The target was the phosphate-specific transport system accessory protein PhoU from Planctomycetota. Its site was a largely helical surface, with an aliphatic patch bordered by a loop and by acidic and basic side chains.

Target sequence: MSIHMHREIDHLKTSLLELCGTVEEQLSDAVRAVLDRDPNLADQVERQDQAIDRKEIEIEEAALKLLALYQPVALDLRFVIAFIKINNDLERIGDLAVNIARKARTLSQCEPIRLPIDVDAMWRNVKAMIRDSVDSLVQTNAELAADVCRRDEIVDRQKRDFRIAIEKLIAARPEAVQPLLQYLAVSRNLERAADHATNIAEDVIYLVQGQIPRHQASGKE

Starting binder, a 63-residue minibinder with two helices: SRRRRSRRRSRRLLRRLRKISKPMFLRHLAAADDAGDPEEVRRVFADYLEVLKFLDFLFVRRR

Backbone model:
């Protein structure tokens, strides 16, 4: 309805994309801290999480003020409601970066161990899912959201393969159980980030299509 | 714990959004009724029902 309201919605979209970029950087740094066993980078991730928390609160307050001022209806109202919920989900993804950074600090105190597991490949898939899920909201693109939902299976398989490999390594080298459990926890936190991205995508599919996403949102849509 | 705190934030946000949505619906309903437009009245009701379904979907634990 109002040009002013849609300009404010565009500002909200820009802010969410900025928050998403910050969350991606935090996760990237947390994963880098794990791979490099870098406790200083891990500390930086933990300190910078406060910026994510503050930004999420600012965005939420701006969105709630938009609702109070413009009282939107129909799709505009549902969009702002979804936006507020998804903004909250991004902050939760940021919390997972902190969890991973804590594992990196613990790993920096352990003896190095060669891992035949590609944590960076798992992270690359998760990063793409997070970015595409938020882009799907901003663009109101249900097809992109459905693609995110399909890619969750890839991350689930990576987590299972990771767990199997770690279990075998614990059996072969029980003295390395402590660092191996940290790597397992890293994979669990990455999979949780993918789960959040999938939930975001499902929210977008419902927003755009007006129905609960079915199994593998495949077929006509 | 962090999970317990997270669920409390979600419930507070859901209650807040419901609190905002109902008065907005009632205002739009009154305007449509005052205009004597039964198609608009039906649309306002349908929109509100969709909002309530959407809120339930968004805040029902899924993963």
């Amino acid at each position: 309805m109002s040009i002013h309201m849609h300009r404010e919605i565009d500002h909200l979209k820009t802010s969410l994309l900025e928050l998403c970029g910050t969350v991606e950087e935090q996760l990237s740094d947390a994963v880098r801290a794990v791979l490099d066993r870098d406790p200083n980078l891990a500390d930086q991730v933990e300190r910078q999480d406060q910026a994510i928390d503050r930004k999420e609160i600012e965005i939420e307050e701006a969105a709630l003020k938009l609702l109070a001022l413009y009282q939107p209806v129909a799709l505009d109202l549902r969009f702002v409601i979804a936006f507020i919920k998804i903004n909250n989900d991004l902050e939760r993804i940021g919390d997972l970066a902190v969890n991973i950074a804590r594992k990196a600090r613990t790993l920096s105190q352990c003896e190095p161990i060669r891992l035949p597991i590609d944590v960076d490949a798992m992270w690359r898939n998760v990063k793409a899912m997070i970015r595409d899920s938020v882009d799907s909201l901003v663009q109101t693109n249900a097809e992109l959201a459905a693609d995110v939902c399909r890619r969750d299976e890839i991350v689930d398989r990576q987590k299972r393969d990771f767990r199997i490999a770690i279990e075998k390594l614990i059996a072969a080298r029980p003295e390395a159980v402590q660092p191996l459990l940290q790597y397992l926890a890293v994979s669990r936190n990455l999979e949780r980030a993918a789960d959040h991205a999938t939930n975001i995508a499902e929210d977008v599919i419902y927003l755009v299509q007006g129905q609960i996403p079915r199994h593998q949102a495949s077929g006509k849509e | 714990s962090r999970r317990r705190r997270s669920r409390r934030r979600s419930r507070r946000l859901l209650r807040r959004l419901r609190k905002i949505s109902k008065p907005m619906f009632l205002r739009h309903l009154a305007a449509a009724d005052d205009a004597g437009d039964p198609e608009e009245v039906r649309r306002v009701f349908a929109d509100y029902l969709e909002v309530l379904k959407f809120l339930d979907f968004l805040f029902v634990r899924r993963r």

All structures were generated computationally, and effects on binding were predicted from those interfaces rather than measured. Each mutant was compared with its parent, the best design up to that point.

Mutant 1 combined R27H and F59Y. Binder R27, in helix 1, had hydrogen-bonded to target Q71, while F59, in helix 2, lay against target K85. Predicted affinity decreased relative to the parent, which was retained. Y59 kept the K85 contact, but H27 only grazed Q71, making the lost hydrogen bond a plausible cause.

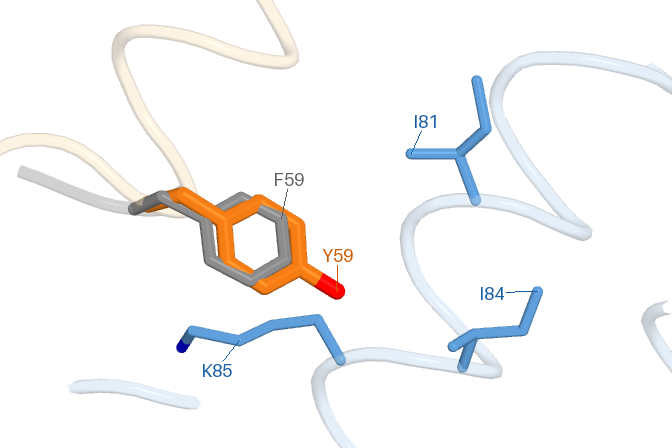
F59Y beside target I81, I84 and K85, with the old side chain in gray, the new one in orange and target residues in blue. Here and below, any dashes link polar atoms that lie close in one sampled model; the description keeps to bonds found in a majority of the models.

Mutant 2 carried V51T and R62D. Binder V51, in helix 2, had touched target L77, and R62, in the terminal loop, had engaged target N199 and formed salt bridges with E202 and D203. With these substitutions, the target was expected to be held about as tightly, and neither was kept. T51 preserved the packing and hydrogen-bonded to target R78. D62 disengaged, but binder R61 took over both salt bridges, which may have offset the loss.

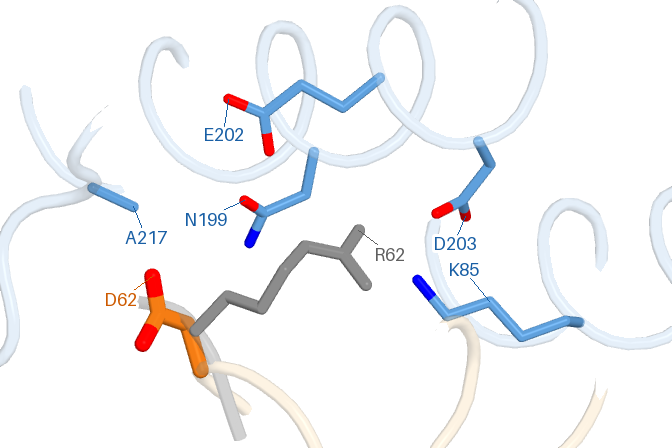
R62D with target K85, N199, E202 and D203.

Mutant 3 introduced L55F and F57N into helix 2. L55 had contacted target I81, and F57 had rested against target E202, D203, Y206 and P213. Computed affinity fell sharply, and the pair was discarded. No reliable bound arrangement emerged, so contacts could not explain the result. Removal of a broad aromatic surface and crowding at position 55 were both possibilities.

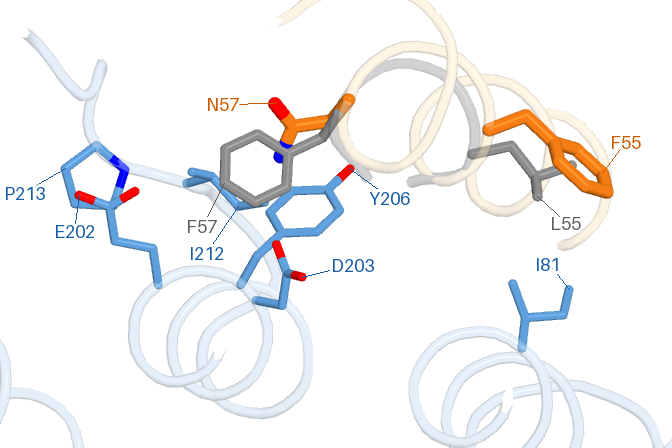
F57N and L55F with target I81, E202, D203, Y206 and P213.

Mutant 4 paired F54W with F57L in the same helix. Binder F54 had sat among target R78, I81, A82, Y206 and L207, sharing Y206 with binder F57. Predicted affinity decreased greatly, leaving the parent in place. W54 kept its neighbors and hydrogen-bonded to the R78 backbone, whereas L57 reached only Y206. Reduced coverage at 57 or excess bulk at 54 may have outweighed the new bond.

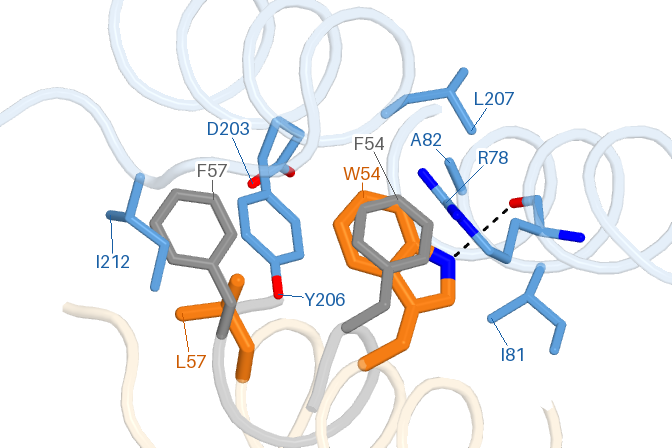
F54W and F57L with target R78, I81, A82, Y206 and L207.

Mutant 5 contained S6Y and F54L. Binder S6, in helix 1, had hydrogen-bonded to target R92, while F54 occupied the pocket around target I81 and Y206. The target was predicted to be held more tightly, and this mutant became the parent. Y6 lay along R92 and hydrogen-bonded to target D95, and L54 still contacted target R78, I81 and Y206. Tyrosine's longer reach or an easier fit for leucine could have contributed, but their effects were not separated.

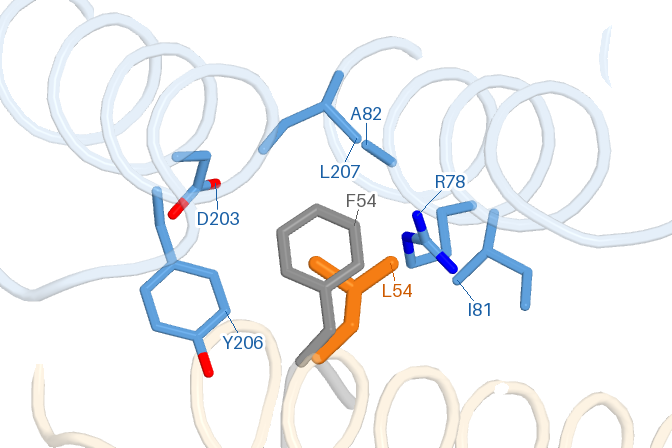
F54L among target R78, I81, A82, Y206 and L207.

Mutant 6 altered helix 1 with R9L and L13F. R9 had formed salt bridges with target E56 and E91, and L13 had touched target I84. Modelled affinity fell steeply, and both substitutions were dropped. L9 made no lasting contact, F13 added target E60, and binder Y6 lost its bond to target D95. The extra packing probably could not replace the lost charge pairing, although the ring itself may also have fitted poorly.

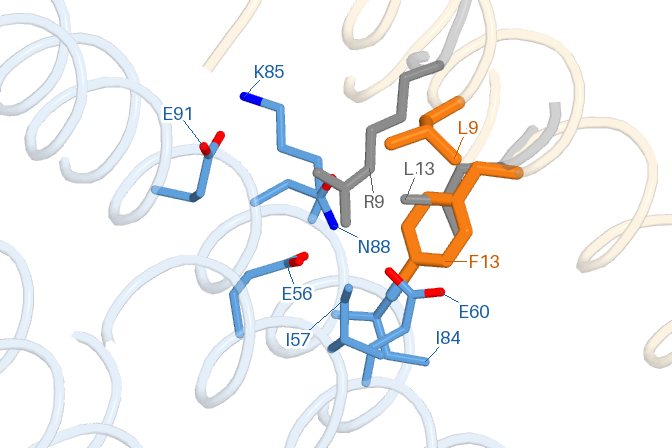
L13F and R9L with target E56, E60, I84 and E91.

Mutant 7 carried R3E and M24I, also in helix 1. R3 had no persistent partner in the parent, while M24 touched target Q71, P72 and L77. Predicted affinity increased, and both substitutions were carried forward. E3 remained unpaired, and I24 kept Q71 and L77, so the contacts offered no clear explanation. An acidic residue may have eased repulsion between this arginine-rich helix and nearby target arginines.

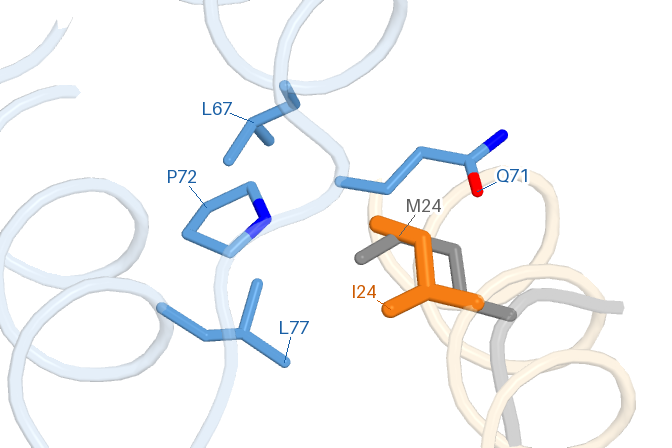
M24I with target L67, Q71, P72 and L77.

Mutant 8 introduced A46R and L49R at helix 2 positions that had no regular contact with the target. Binding was expected to be about equally tight, and the parent was retained. Neither arginine found a stable partner, consistent with positions outside the interface.

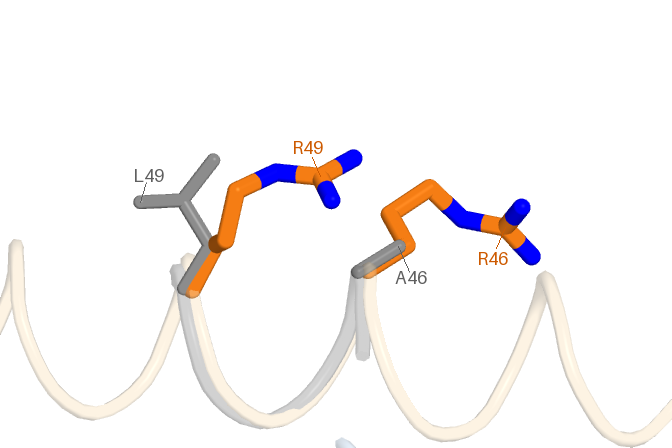
A46R and L49R, with no target residue near enough to be drawn.

Mutant 9 combined I24S and L54Q. Binder I24 had contacted target Q71 and L77, and L54 had contacted target R78, I81 and Y206. Computed affinity fell far below that of the parent, which was kept. The binder could not be placed reliably on the target. Making a nonpolar contact residue polar on each helix probably weakened hydrophobic burial.

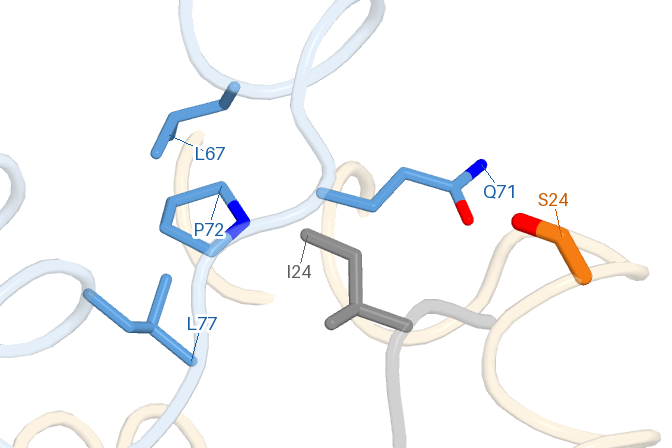
I24S, superimposed on the parent's pose, with target L67, Q71, P72 and L77.

Mutant 10 contained E50A and R63M. Binder E50, in helix 2, had leaned on target R78, while the terminal R63 had no settled contact in this parent. Predicted affinity roughly matched the parent's, and the pair was not adopted. A50 still touched R78 and M63 stayed free, suggesting that neither original charge was essential.

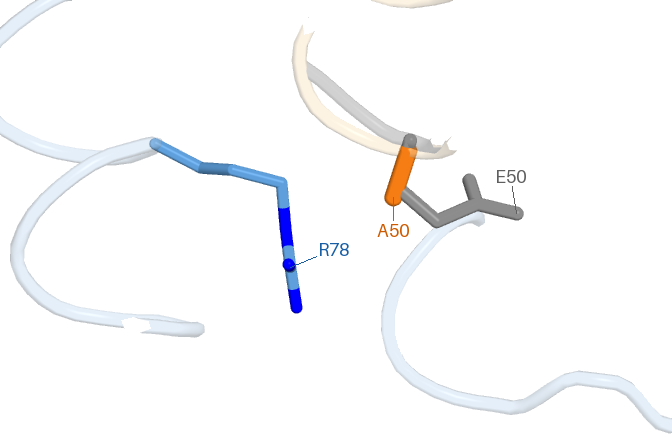
E50A beside target R78.

Mutant 11 changed adjacent helix 2 residues with K53S and L54V. K53 had only brushed target Y206, whereas L54 lay between target R78, I81 and Y206. The target was predicted to be held more weakly, so the parent stood. S53 remained marginal, and V54 no longer reached I81. Valine, which is shorter and less favorable in helices, probably filled the pocket less well than leucine.

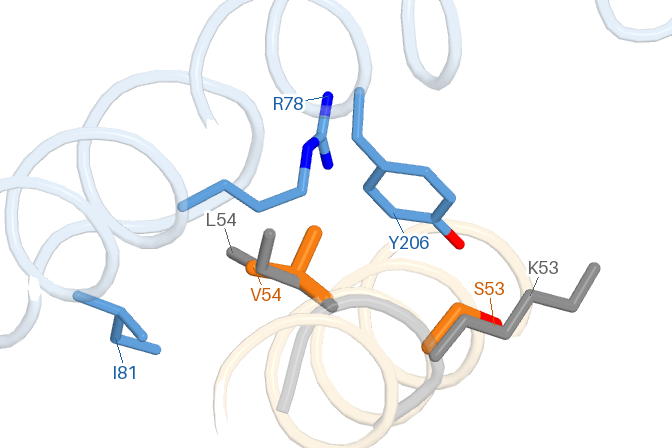
L54V and K53S with target R78, I81 and Y206.

Mutant 12 placed Y6W and I20F in helix 1. Y6 had packed against target R92 and hydrogen-bonded to D95, and I20 had touched target L67. Modelled affinity fell, and the mutant was set aside. W6 kept R92 but lost the D95 bond. F20 spread onto target L64 and A68, while binder I24 lost target L77. Larger rings apparently did not compensate for the contacts given up.

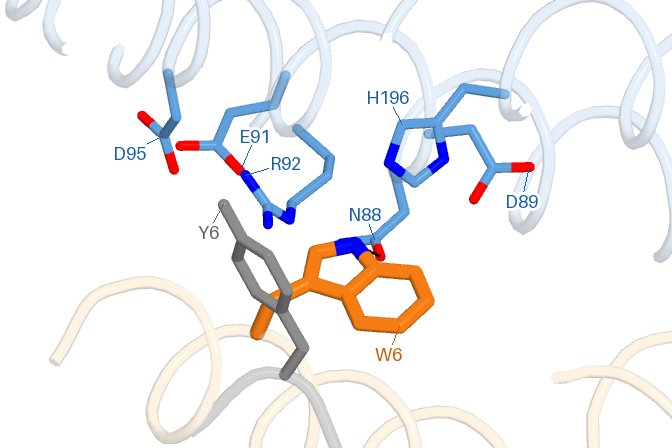
Y6W with target N88, E91, R92, D95 and H196.

Mutant 13 paired R2Y in helix 1 with D47I in helix 2. R2 had hydrogen-bonded to target N99 near the like-charged R102, and D47 had touched target A74. Predicted affinity decreased markedly, and neither substitution was kept. Y2 shifted to target L96, R192 and H196, and I47 retained A74. Binder Y6 and L17 lost their respective contacts with target D95 and I81, suggesting that the new interactions displaced helix 1, although removing the charge at 47 may also have mattered.

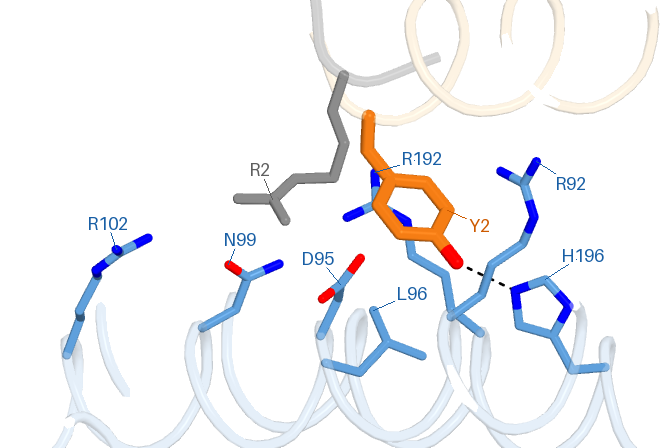
R2Y with target L96, N99, R102, R192 and H196.

Mutant 14 carried Y6E and R63L, replacing the tyrosine that engaged target R92 and D95 and the unengaged terminal arginine. The target was expected to be held more weakly, and the parent was unchanged. E6 still contacted R92 but made no bond to D95, and L63 found no partner. A carboxylate was probably a poor replacement for a hydroxyl donor beside an aspartate.

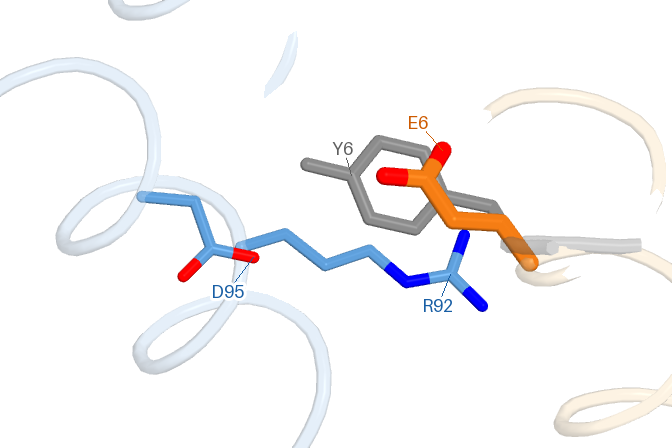
Y6E with target R92 and D95.

Mutant 15 combined L17F and K53E. Binder L17, in helix 1, had nestled against target I81 and I84, while K53 lay at the edge of target Y206. Computed affinity fell substantially, and the pair was rejected. F17 added target L67, and E53 only skimmed target Y206 and R214. New salt bridges appeared elsewhere, but binder R2, I24 and H28 each lost an interaction, so the rigid ring may have disturbed the seating of helix 1.

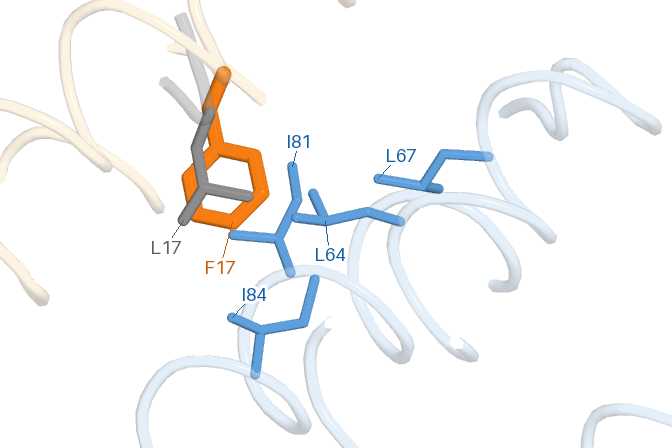
L17F with target L64, L67, I81 and I84.

Mutant 16 contained L13M and F59Y. Binder L13 had touched target I84, and F59 had rested on target K85. Predicted affinity increased, and both substitutions were adopted. M13 reached target E60 and L64 as well as I84, while Y59 kept K85. The flexible methionine was the likelier contributor, since Y59 added no contact here or in mutant 1, but neither substitution was tested alone.

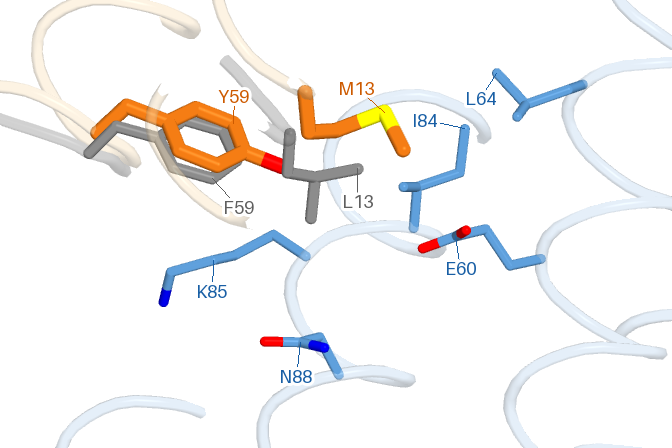
L13M and F59Y with target E60, L64, I84 and K85.

Mutant 16 was the best design overall and was predicted to bind far better than the starting binder. It carried R3E, S6Y, L13M, M24I, F54L and F59Y.

Final sequence: SRERRYRRRSRRMLRRLRKISKPIFLRHLAAADDAGDPEEVRRVFADYLEVLKLLDFLYVRRR

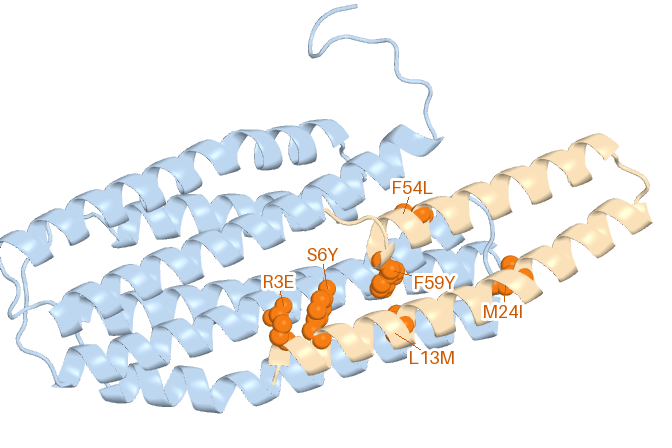
The final complex, with the target in pale blue, the binder in pale orange and side chains that differ from the start as orange spheres.

Taken together, the predictions favored aliphatic side chains at binder positions 13, 17, 20, 24, 51, 54, 55 and 58, on and around the target patch formed by L64, L67, L77, I81 and I84. Fit appeared to matter more than size, with methionine at 13 and leucine at 17 and 54 in the best combination. Aromatic rings suited binder position 57, against target Y206, and position 6, where tyrosine lay on target R92. That tyrosine's bond to target D95 was absent from the final model, so its importance remained uncertain.

Around this core, the favored design matched the target's polar groups. Binder R9 paired with target E56 and E60, binder R62 with target E202 and D203, and binder R27 with target Q71, while the binder's acidic E3 and D47 met target R92 and R78. Binder positions 46, 49, 50 and 63 appeared tolerant of change. Although substitutions were always assessed in pairs, the predictions argued against bulky rings at 13, 17, 20 and 55, tryptophan at 6 or 54, and glutamate at 6. They also disfavored designs with a shorter or polar residue at 54, serine at 24, no ring at 57, or replacement of the arginines at 2, 9 and 27.